User: The target is the bacterial DNA starvation/stationary phase protection protein.

Target sequence: MTKSPGNNISKKELNTPTDLDPKDVQKVAKALNPLVADLIALWVKTKNYHWHMSGRNFRDYHLMLDDQSEELIATVDPLAERVRKLGAKTITSIGQIAKLQKVQDNDNAQVHPRDMLLDLMEENKKMAHNLREAHSVCEEADDIGGASLLEDYINATERRTWFLFEATRELE

Starting nanobody, numbered sequentially: EVQLVESGGGLVQAGGSLRLSCVASGITDNLALAAWYRQPPGNERDWVATIYGGDTYYADSVKGRFTVSRDNAKNTLYLQMNSLEPEDTATYYCWDIKRKIWGQGTLVTVSS

Folding the sequences together gives this model.
Amino acid sequence: MTKSPGNNISKKELNTPTDLDPKDVQKVAKALNPLVADLIALWVKTKNYHWHMSGRNFRDYHLMLDDQSEELIATVDPLAERVRKLGAKTITSIGQIAKLQKVQDNDNAQVHPRDMLLDLMEENKKMAHNLREAHSVCEEADDIGGASLLEDYINATERRTWFLFEATRELE
Amino acid sequence: EVQLVESGGGLVQAGGSLRLSCVASGITDNLALAAWYRQPPGNERDWVATIYGGDTYYADSVKGRFTVSRDNAKNTLYLQMNSLEPEDTATYYCWDIKRKIWGQGTLVTVSS
């Protein structure tokens, strides 16, 4: 049977060459793809609260959430491309994001501004934990490039958590 | 799987007191970040109180009259409502902010 080259060409067209073990590539992709979905979902949630923000601290909170949303969306492309650089498939649709995300949507637009910030603070704290779990997968797979991205993302996520925490402290 | 059930609502005379409970089932964590909201008849849902860790926060309209508390062993959030006024008439909802789960609500009616 000489059809193997033709069949392999179709199955391998997204298979970027790498020196990493194919099993390790699949483990990393399985760890990173849900994070691509979560970063998009958290961007949407941050935008939701940015749009629905109100109250006496409106300008400070509205602008802070705009800054945080810009950080979030900027993380998506490099992480998705890391999966492609390893030769694996990444997120293809909104439906896939919805299936993979761990970030919890909130369809209630009437949320007190402090509760909005507390919710985002908890989401960012959870995101940092999830990034650490994926970082361990990258390190075990000798994916230094993936680990390096996740280290930067962890630091930025903890900074977002810090700003949200300080913004929710009692102010009279 | 995870559910919040409010209870303790009812009819009460102005000046009276009620204690609302919100029991969480299907969770392994406590209600670390949770809130009470209320919806007066014909109006939007409005914030009442939030608990986060050891900190509590209250709407100005209920400050001094309402107290939110939590029993982690029972996975239960409480709202103690004293000096009730007719304006407090509403359906009260418990919200687990971390998990985005709302209860079905419990009706409080305060008669003059």

Advisor: Every structure and binding outcome here is a computational prediction, not a measurement.

User: Would a mutant with W95→R and K100→L in CDR3 be preferred over the starting sequence?

Advisor: No, the starting sequence is predicted to bind better. Its W95 packs against target V111, while its K100 rests on target Q104 and N106 and forms a salt bridge with D119. The mutant has no reliable pose. Losing the aromatic ring or the charge pair could be responsible.

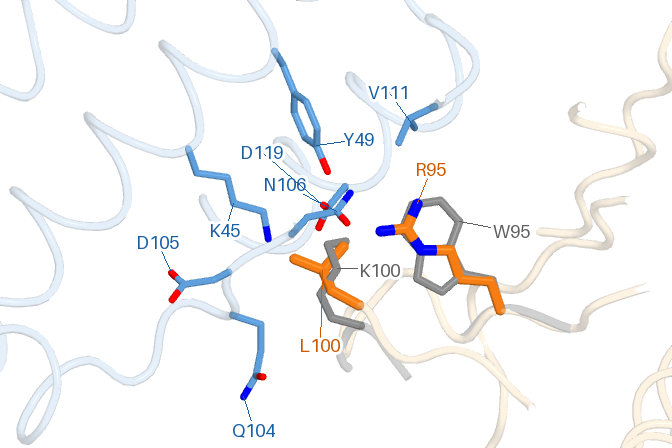
W95→R and K100→L overlaid on the parent's pose near target V111, Q104 and D119, with old side chains gray, new ones orange and target residues blue. Dashes in these pictures mark polar contacts in a single prediction; the description keeps to bonds found in a majority of the models.

User: True or false: T50→N with W95→F makes the nanobody a weaker binder.

Advisor: True, predicted binding weakens, and the mutant cannot be placed with confidence. In the parent sequence, T50 in CDR2 hydrogen-bonds to target D115. Asparagine stays polar and phenylalanine stays aromatic, so shape may matter as much as chemical class at one or both positions.

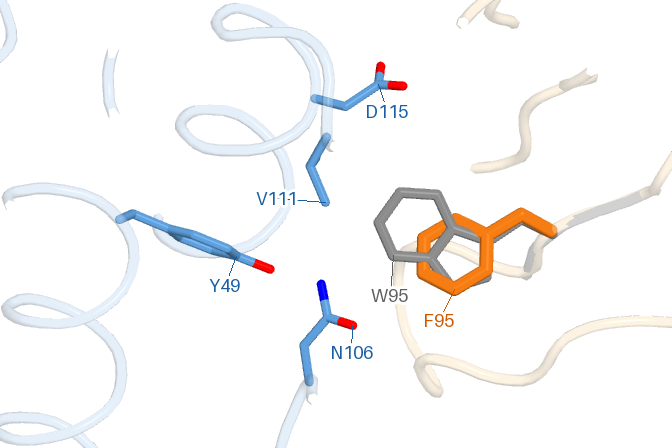
W95→F overlaid on the parent's pose near target N106, V111 and D115.

User: Could K100→S boost binding?

Advisor: Yes, the predicted boost is large. The lysine pairs with target D119 but also sits near the target's positive K45. Serine hydrogen-bonds to K45, D119 and E123 and still packs on Q104, so a small neutral side chain probably relieves repulsion while keeping polar contact. Binder R45 and D46 also gain hydrogen bonds to target N108 and Q110. This mutant becomes the parent sequence.

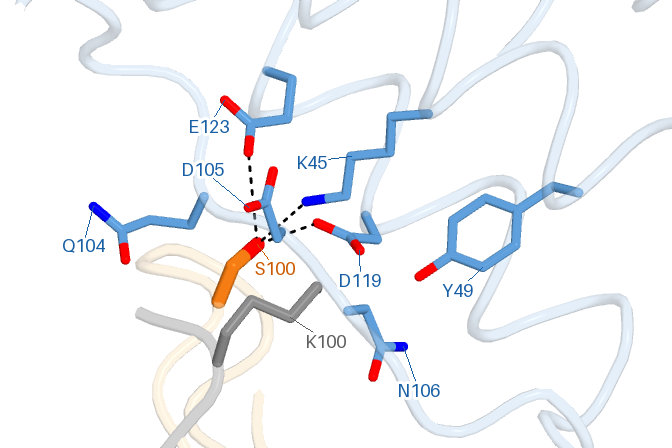
K100→S among target K45, Q104, D119 and E123.

User: What happens to affinity when Y57→Q and W95→Y are introduced?

Advisor: Predicted affinity falls. In CDR2, Q57 adds hydrogen bonds to target R114 and E170 where the tyrosine only packs on R114, and binder D55 gains a salt bridge to R114. But Y95 trades tryptophan's packing on target V111, D115 and D119 for a hydrogen bond to N106, and the bonds from binder R45 and D46 disappear. The lost packing may outweigh the polar gains.

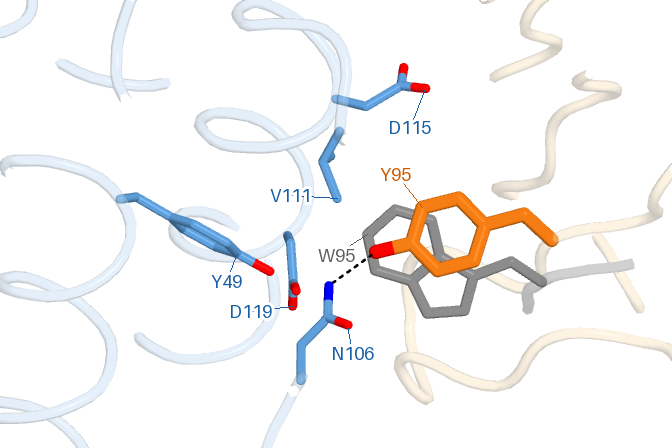
W95→Y near target N106, V111, D115 and D119.

User: Verdict on K98→E with R99→K in CDR3?

Advisor: Detrimental, by prediction. E98 keeps the lysine's packing on target E122 and its backbone hydrogen bond to K126, but puts a negative charge beside E122. Binder S100 also loses its bonds to target K45 and D119. Position 99 only grazes the target either way, making the charge reversal the likelier cause.

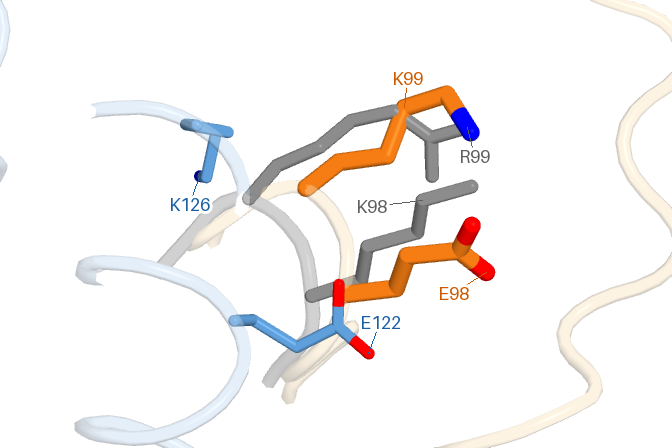
K98→E and R99→K beside target E122 and K126.

User: Is Y57→D with R99→D an upgrade?

Advisor: Yes, a predicted upgrade, and both edits enter the parent sequence. The contacts explain it only partly: D57 gives up tyrosine's packing on target R114, neither aspartate makes much contact, and several hydrogen bonds elsewhere vanish. Binder D55 does gain a salt bridge to R114. Added negative charge near target R114 and K126 may help.

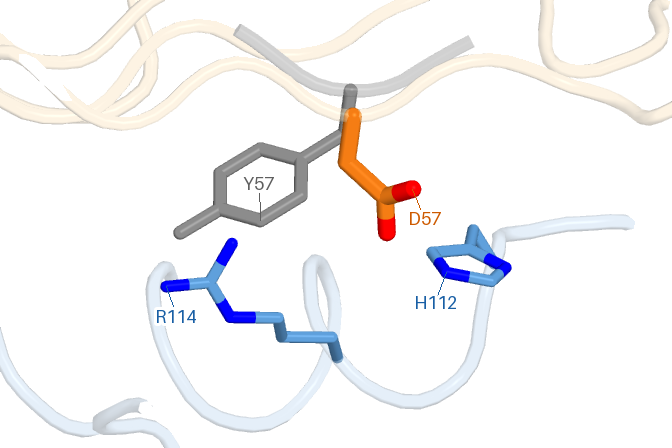
Y57→D near target H112 and R114.

User: Would a mutant with A32→L, G53→D, K98→R and S100→N be preferred over the parent sequence?

Advisor: Yes, it is predicted to bind better, in a shifted pose. In CDR1, L32 reaches target E122, where alanine has no lasting contact. R98 keeps the lysine's packing on E122 and adds salt bridges to target D119 and E123, despite the nearby positive K45 and K126. N100 replaces serine's hydrogen bond to target K126 with bonds to N108 and the D105 backbone. Position 53 makes no stable contact either way. The edits cannot be credited separately here, and all four join the parent sequence.

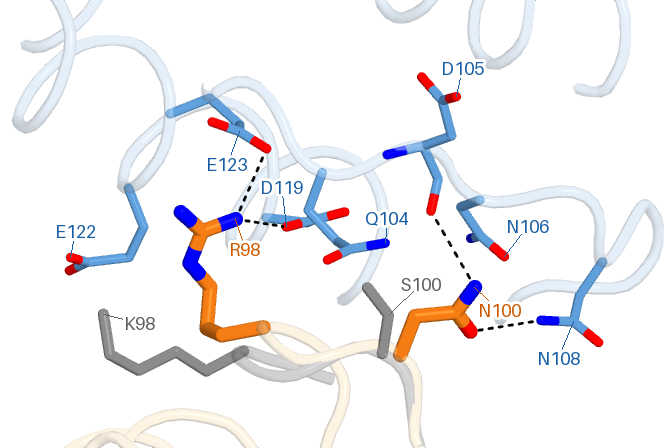
K98→R and S100→N near target D105, N108, D119 and E123, with the earlier binder overlaid on the new pose.

User: True or false: L33→D makes the nanobody a weaker binder.

Advisor: True, it is predicted to be much weaker, with no dependable pose. L33 in CDR1 packs against L118 and D119 on a target helix. Aspartate probably removes that hydrophobic contact while bringing negative charge to an already acidic surface.

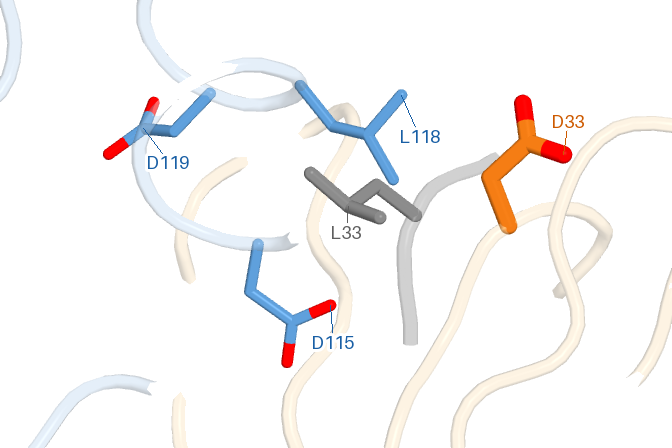
L33→D near target D115, L118 and D119.

User: Could R98→L boost binding?

Advisor: No, it is predicted to reduce binding sharply. Leucine still packs on target E122 but cannot form arginine's salt bridges to D119 and E123, and binder N100 loses its hydrogen bond to target N108. This lone edit suggests that those charge pairs are worth more than any repulsion from target K45 and K126.

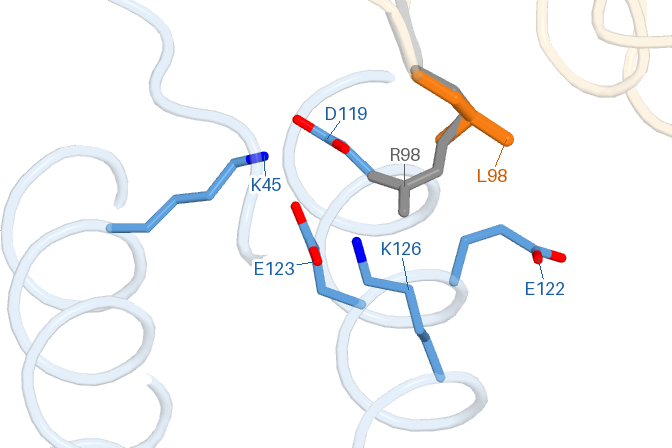
R98→L among target K45, D119, E122, E123 and K126.

User: What happens to affinity with L32→N, Y52→E, R98→G and D99→R?

Advisor: Predicted affinity falls steeply, and the pose moves. N32 loses leucine's contact with target E122. In CDR2, E52 gains a salt bridge to target R114 but gives up tyrosine's packing on L118, M121 and E122 and its hydrogen bond to E122. G98 drops arginine's salt bridges, and R99 only brushes the target, so a positive charge one position along apparently does not replace them.

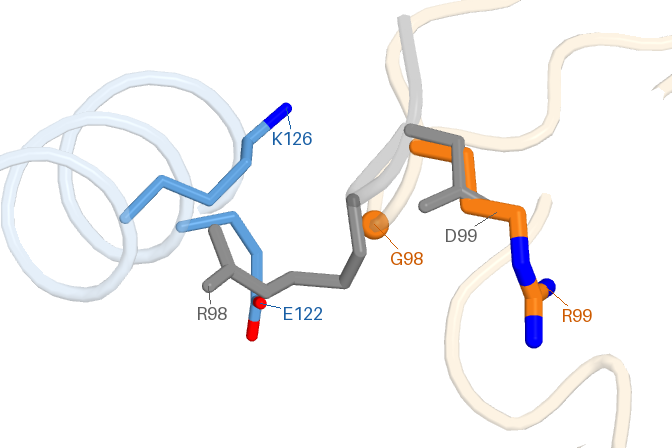
R98→G and D99→R near target E122 and K126, with the earlier binder overlaid on the new pose.

User: Verdict on L33→I with Y52→M?

Advisor: Strongly detrimental in the predictions. I33 stays on target L118 but touches E122 instead of D119. M52 retains only L118, losing the tyrosine's contacts with M121 and E122, and binder L32 also leaves E122. Hydrophobicity alone seems insufficient here; leucine's shape, tyrosine's ring and hydroxyl, or both may be needed.

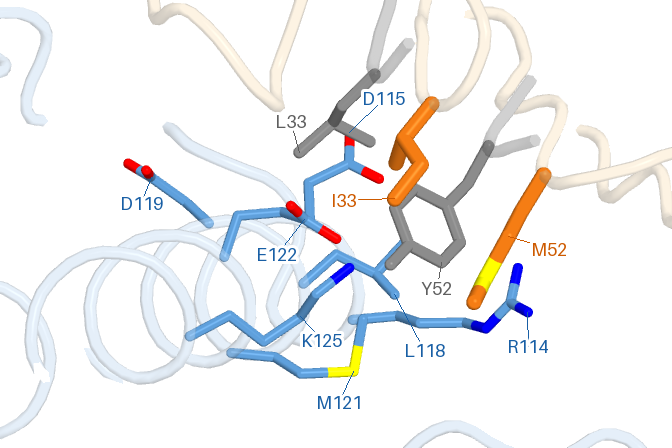
L33→I and Y52→M near target L118, D119, M121 and E122.

User: Is T50→I with Y52→W an upgrade?

Advisor: No, it is a large predicted downgrade, and no trustworthy pose emerges. Isoleucine lacks the hydroxyl that T50 offers target D115. Tryptophan lacks the one that Y52 offers target E122, and may crowd L118 and M121. Either edit could account for the loss.

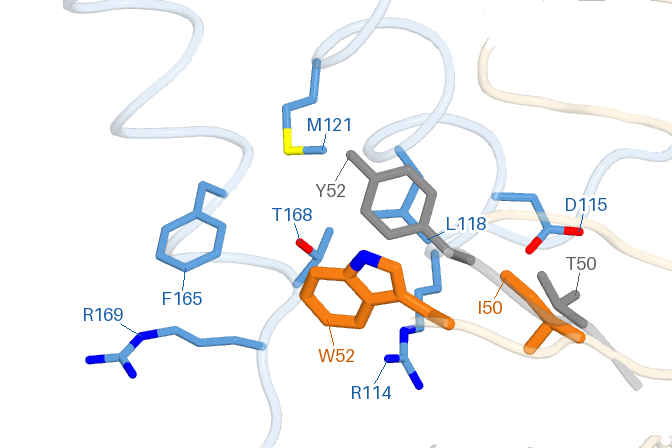
T50→I and Y52→W near target D115, L118 and M121.

User: Would the W95→D mutant be preferred over the parent sequence?

Advisor: No, the parent sequence is predicted to bind far better, and the mutant's placement is uncertain. W95 lies against the target loop carrying N106, N108 and V111. A small charged side chain probably cannot fill that space, which fits the poorer results of the earlier mutants lacking this tryptophan.

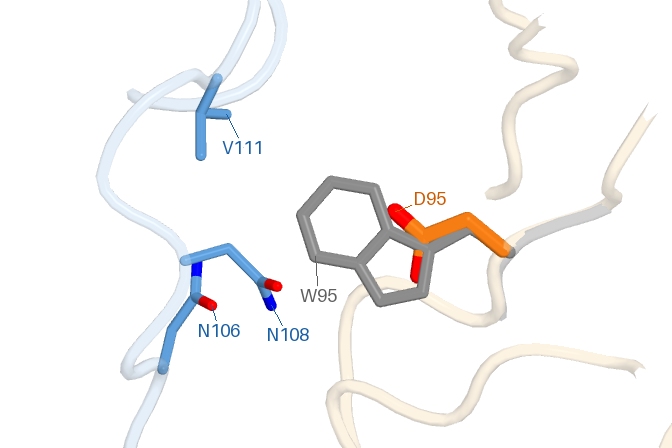
W95→D overlaid on the parent's pose near target N106, N108 and V111.

User: True or false: R98→Q with D99→Q makes the nanobody a weaker binder.

Advisor: True, computed binding weakens. Q98 packs on target E122 but has no charge to pair with D119 and E123, and binder L32 loses its contact with E122. Position 99 merely skims target Q104 before and after, so the missing salt bridges are the likelier explanation.

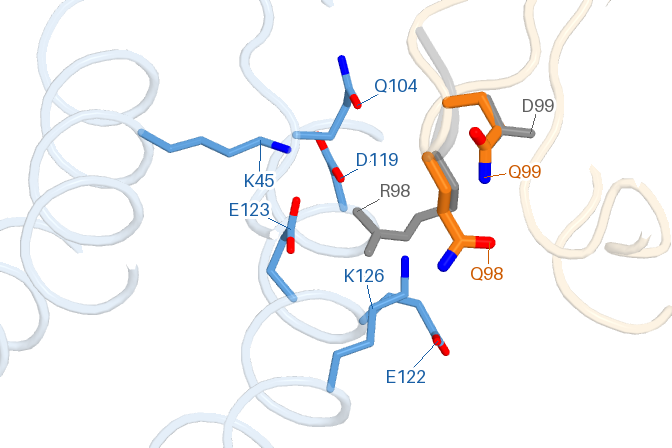
R98→Q and D99→Q near target Q104, D119, E122 and E123.

User: Could L32→W boost binding?

Advisor: No, it is expected to reduce binding. Leucine packs on target E122, whereas the larger tryptophan hardly reaches it. Binder Y37 gains a hydrogen bond to target D115, but binder N100 and W102 lose their contacts with target N108. The bulky ring may disturb how the nanobody sits.

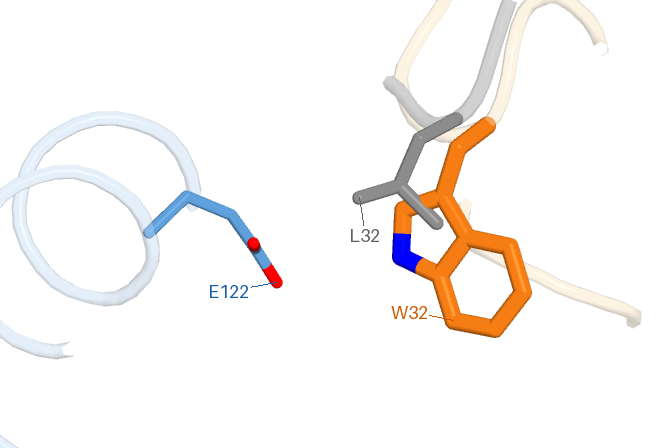
L32→W beside target E122.

User: What happens to affinity with L33→H, I97→G, R98→Y and N100→Y?

Advisor: Predicted affinity drops greatly, leaving no credible pose. The edits replace the side chain packing on target L118 at position 33, remove I97's packing on target D115 and D119, neutralize position 98, and put a large ring where N100 bonds to the target loop. Their individual costs cannot be separated.

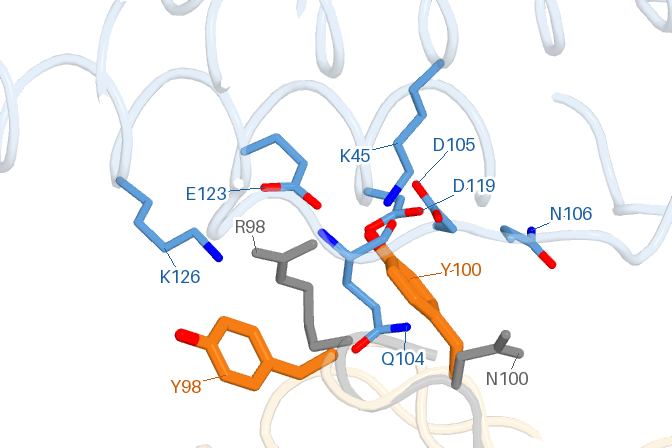
R98→Y and N100→Y overlaid on the parent's pose near target Q104, D105, D119 and E123.

User: Verdict on L32→K, T50→D, D57→E and D99→G?

Advisor: Detrimental, as modelled. K32 swaps packing for a salt bridge with target E122 but approaches the positive K125. D50 pairs with target R114, yet replaces threonine's hydrogen bond to D115 with a like-charge encounter. E57 loses the hydrogen bond to target H112 and the salt bridge to R114 that D57 makes in the current parent sequence. Position 99 stays peripheral. The new charge pairs apparently do not repay these costs.

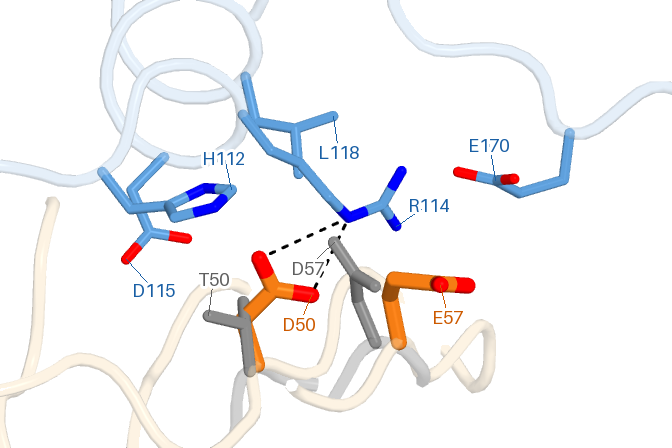
T50→D and D57→E near target H112, R114, D115 and E170.

User: Which design is best overall, and what does this target want?

Advisor: The best carries A32→L, G53→D, Y57→D, K98→R, R99→D and K100→N. It has a confidently modelled interface and is predicted to bind far better than the start.

Final sequence: EVQLVESGGGLVQAGGSLRLSCVASGITDNLLLAAWYRQPPGNERDWVATIYDGDTDYADSVKGRFTVSRDNAKNTLYLQMNSLEPEDTATYYCWDIRDNIWGQGTLVTVSS

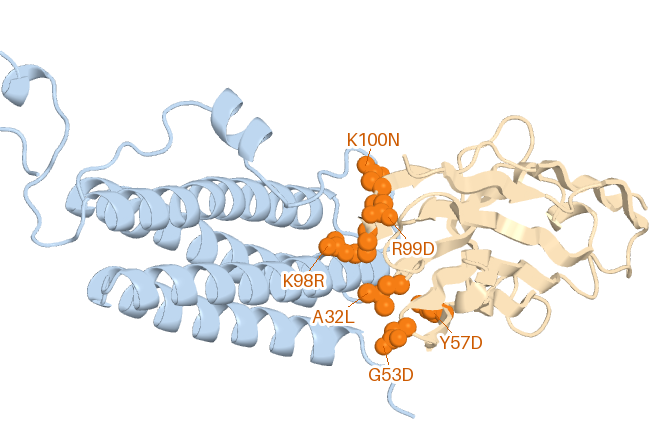
The final complex, with the target pale blue, the binder pale orange and side chains that differ from the start as orange spheres.

Along the target helix, the predictions favor binder L33 and Y52 against L118, leucine rather than tryptophan at 32 against E122, and arginine at 98 to pair with D119 and E123. Binder T50 and I97 sit against target D115, and D57 pairs with R114, though these positions are only changed alongside others.

Against the target loop, they favor tryptophan at 95 and a small, neutral polar residue at 100, serine or asparagine. Framework residues Y37, E44, W47 and W102 add contacts with that loop, while binder positions 53 and 99 make little or none.

The predictions argue against aspartate at 33 or 95, lysine at 100 beside target K45, and removing the positive charge at 98. Even conservative replacements of T50, Y52 or W95 appear only in mutants with weaker predicted binding, and a new salt bridge or hydrogen bond is no assurance of improvement when established contacts are lost.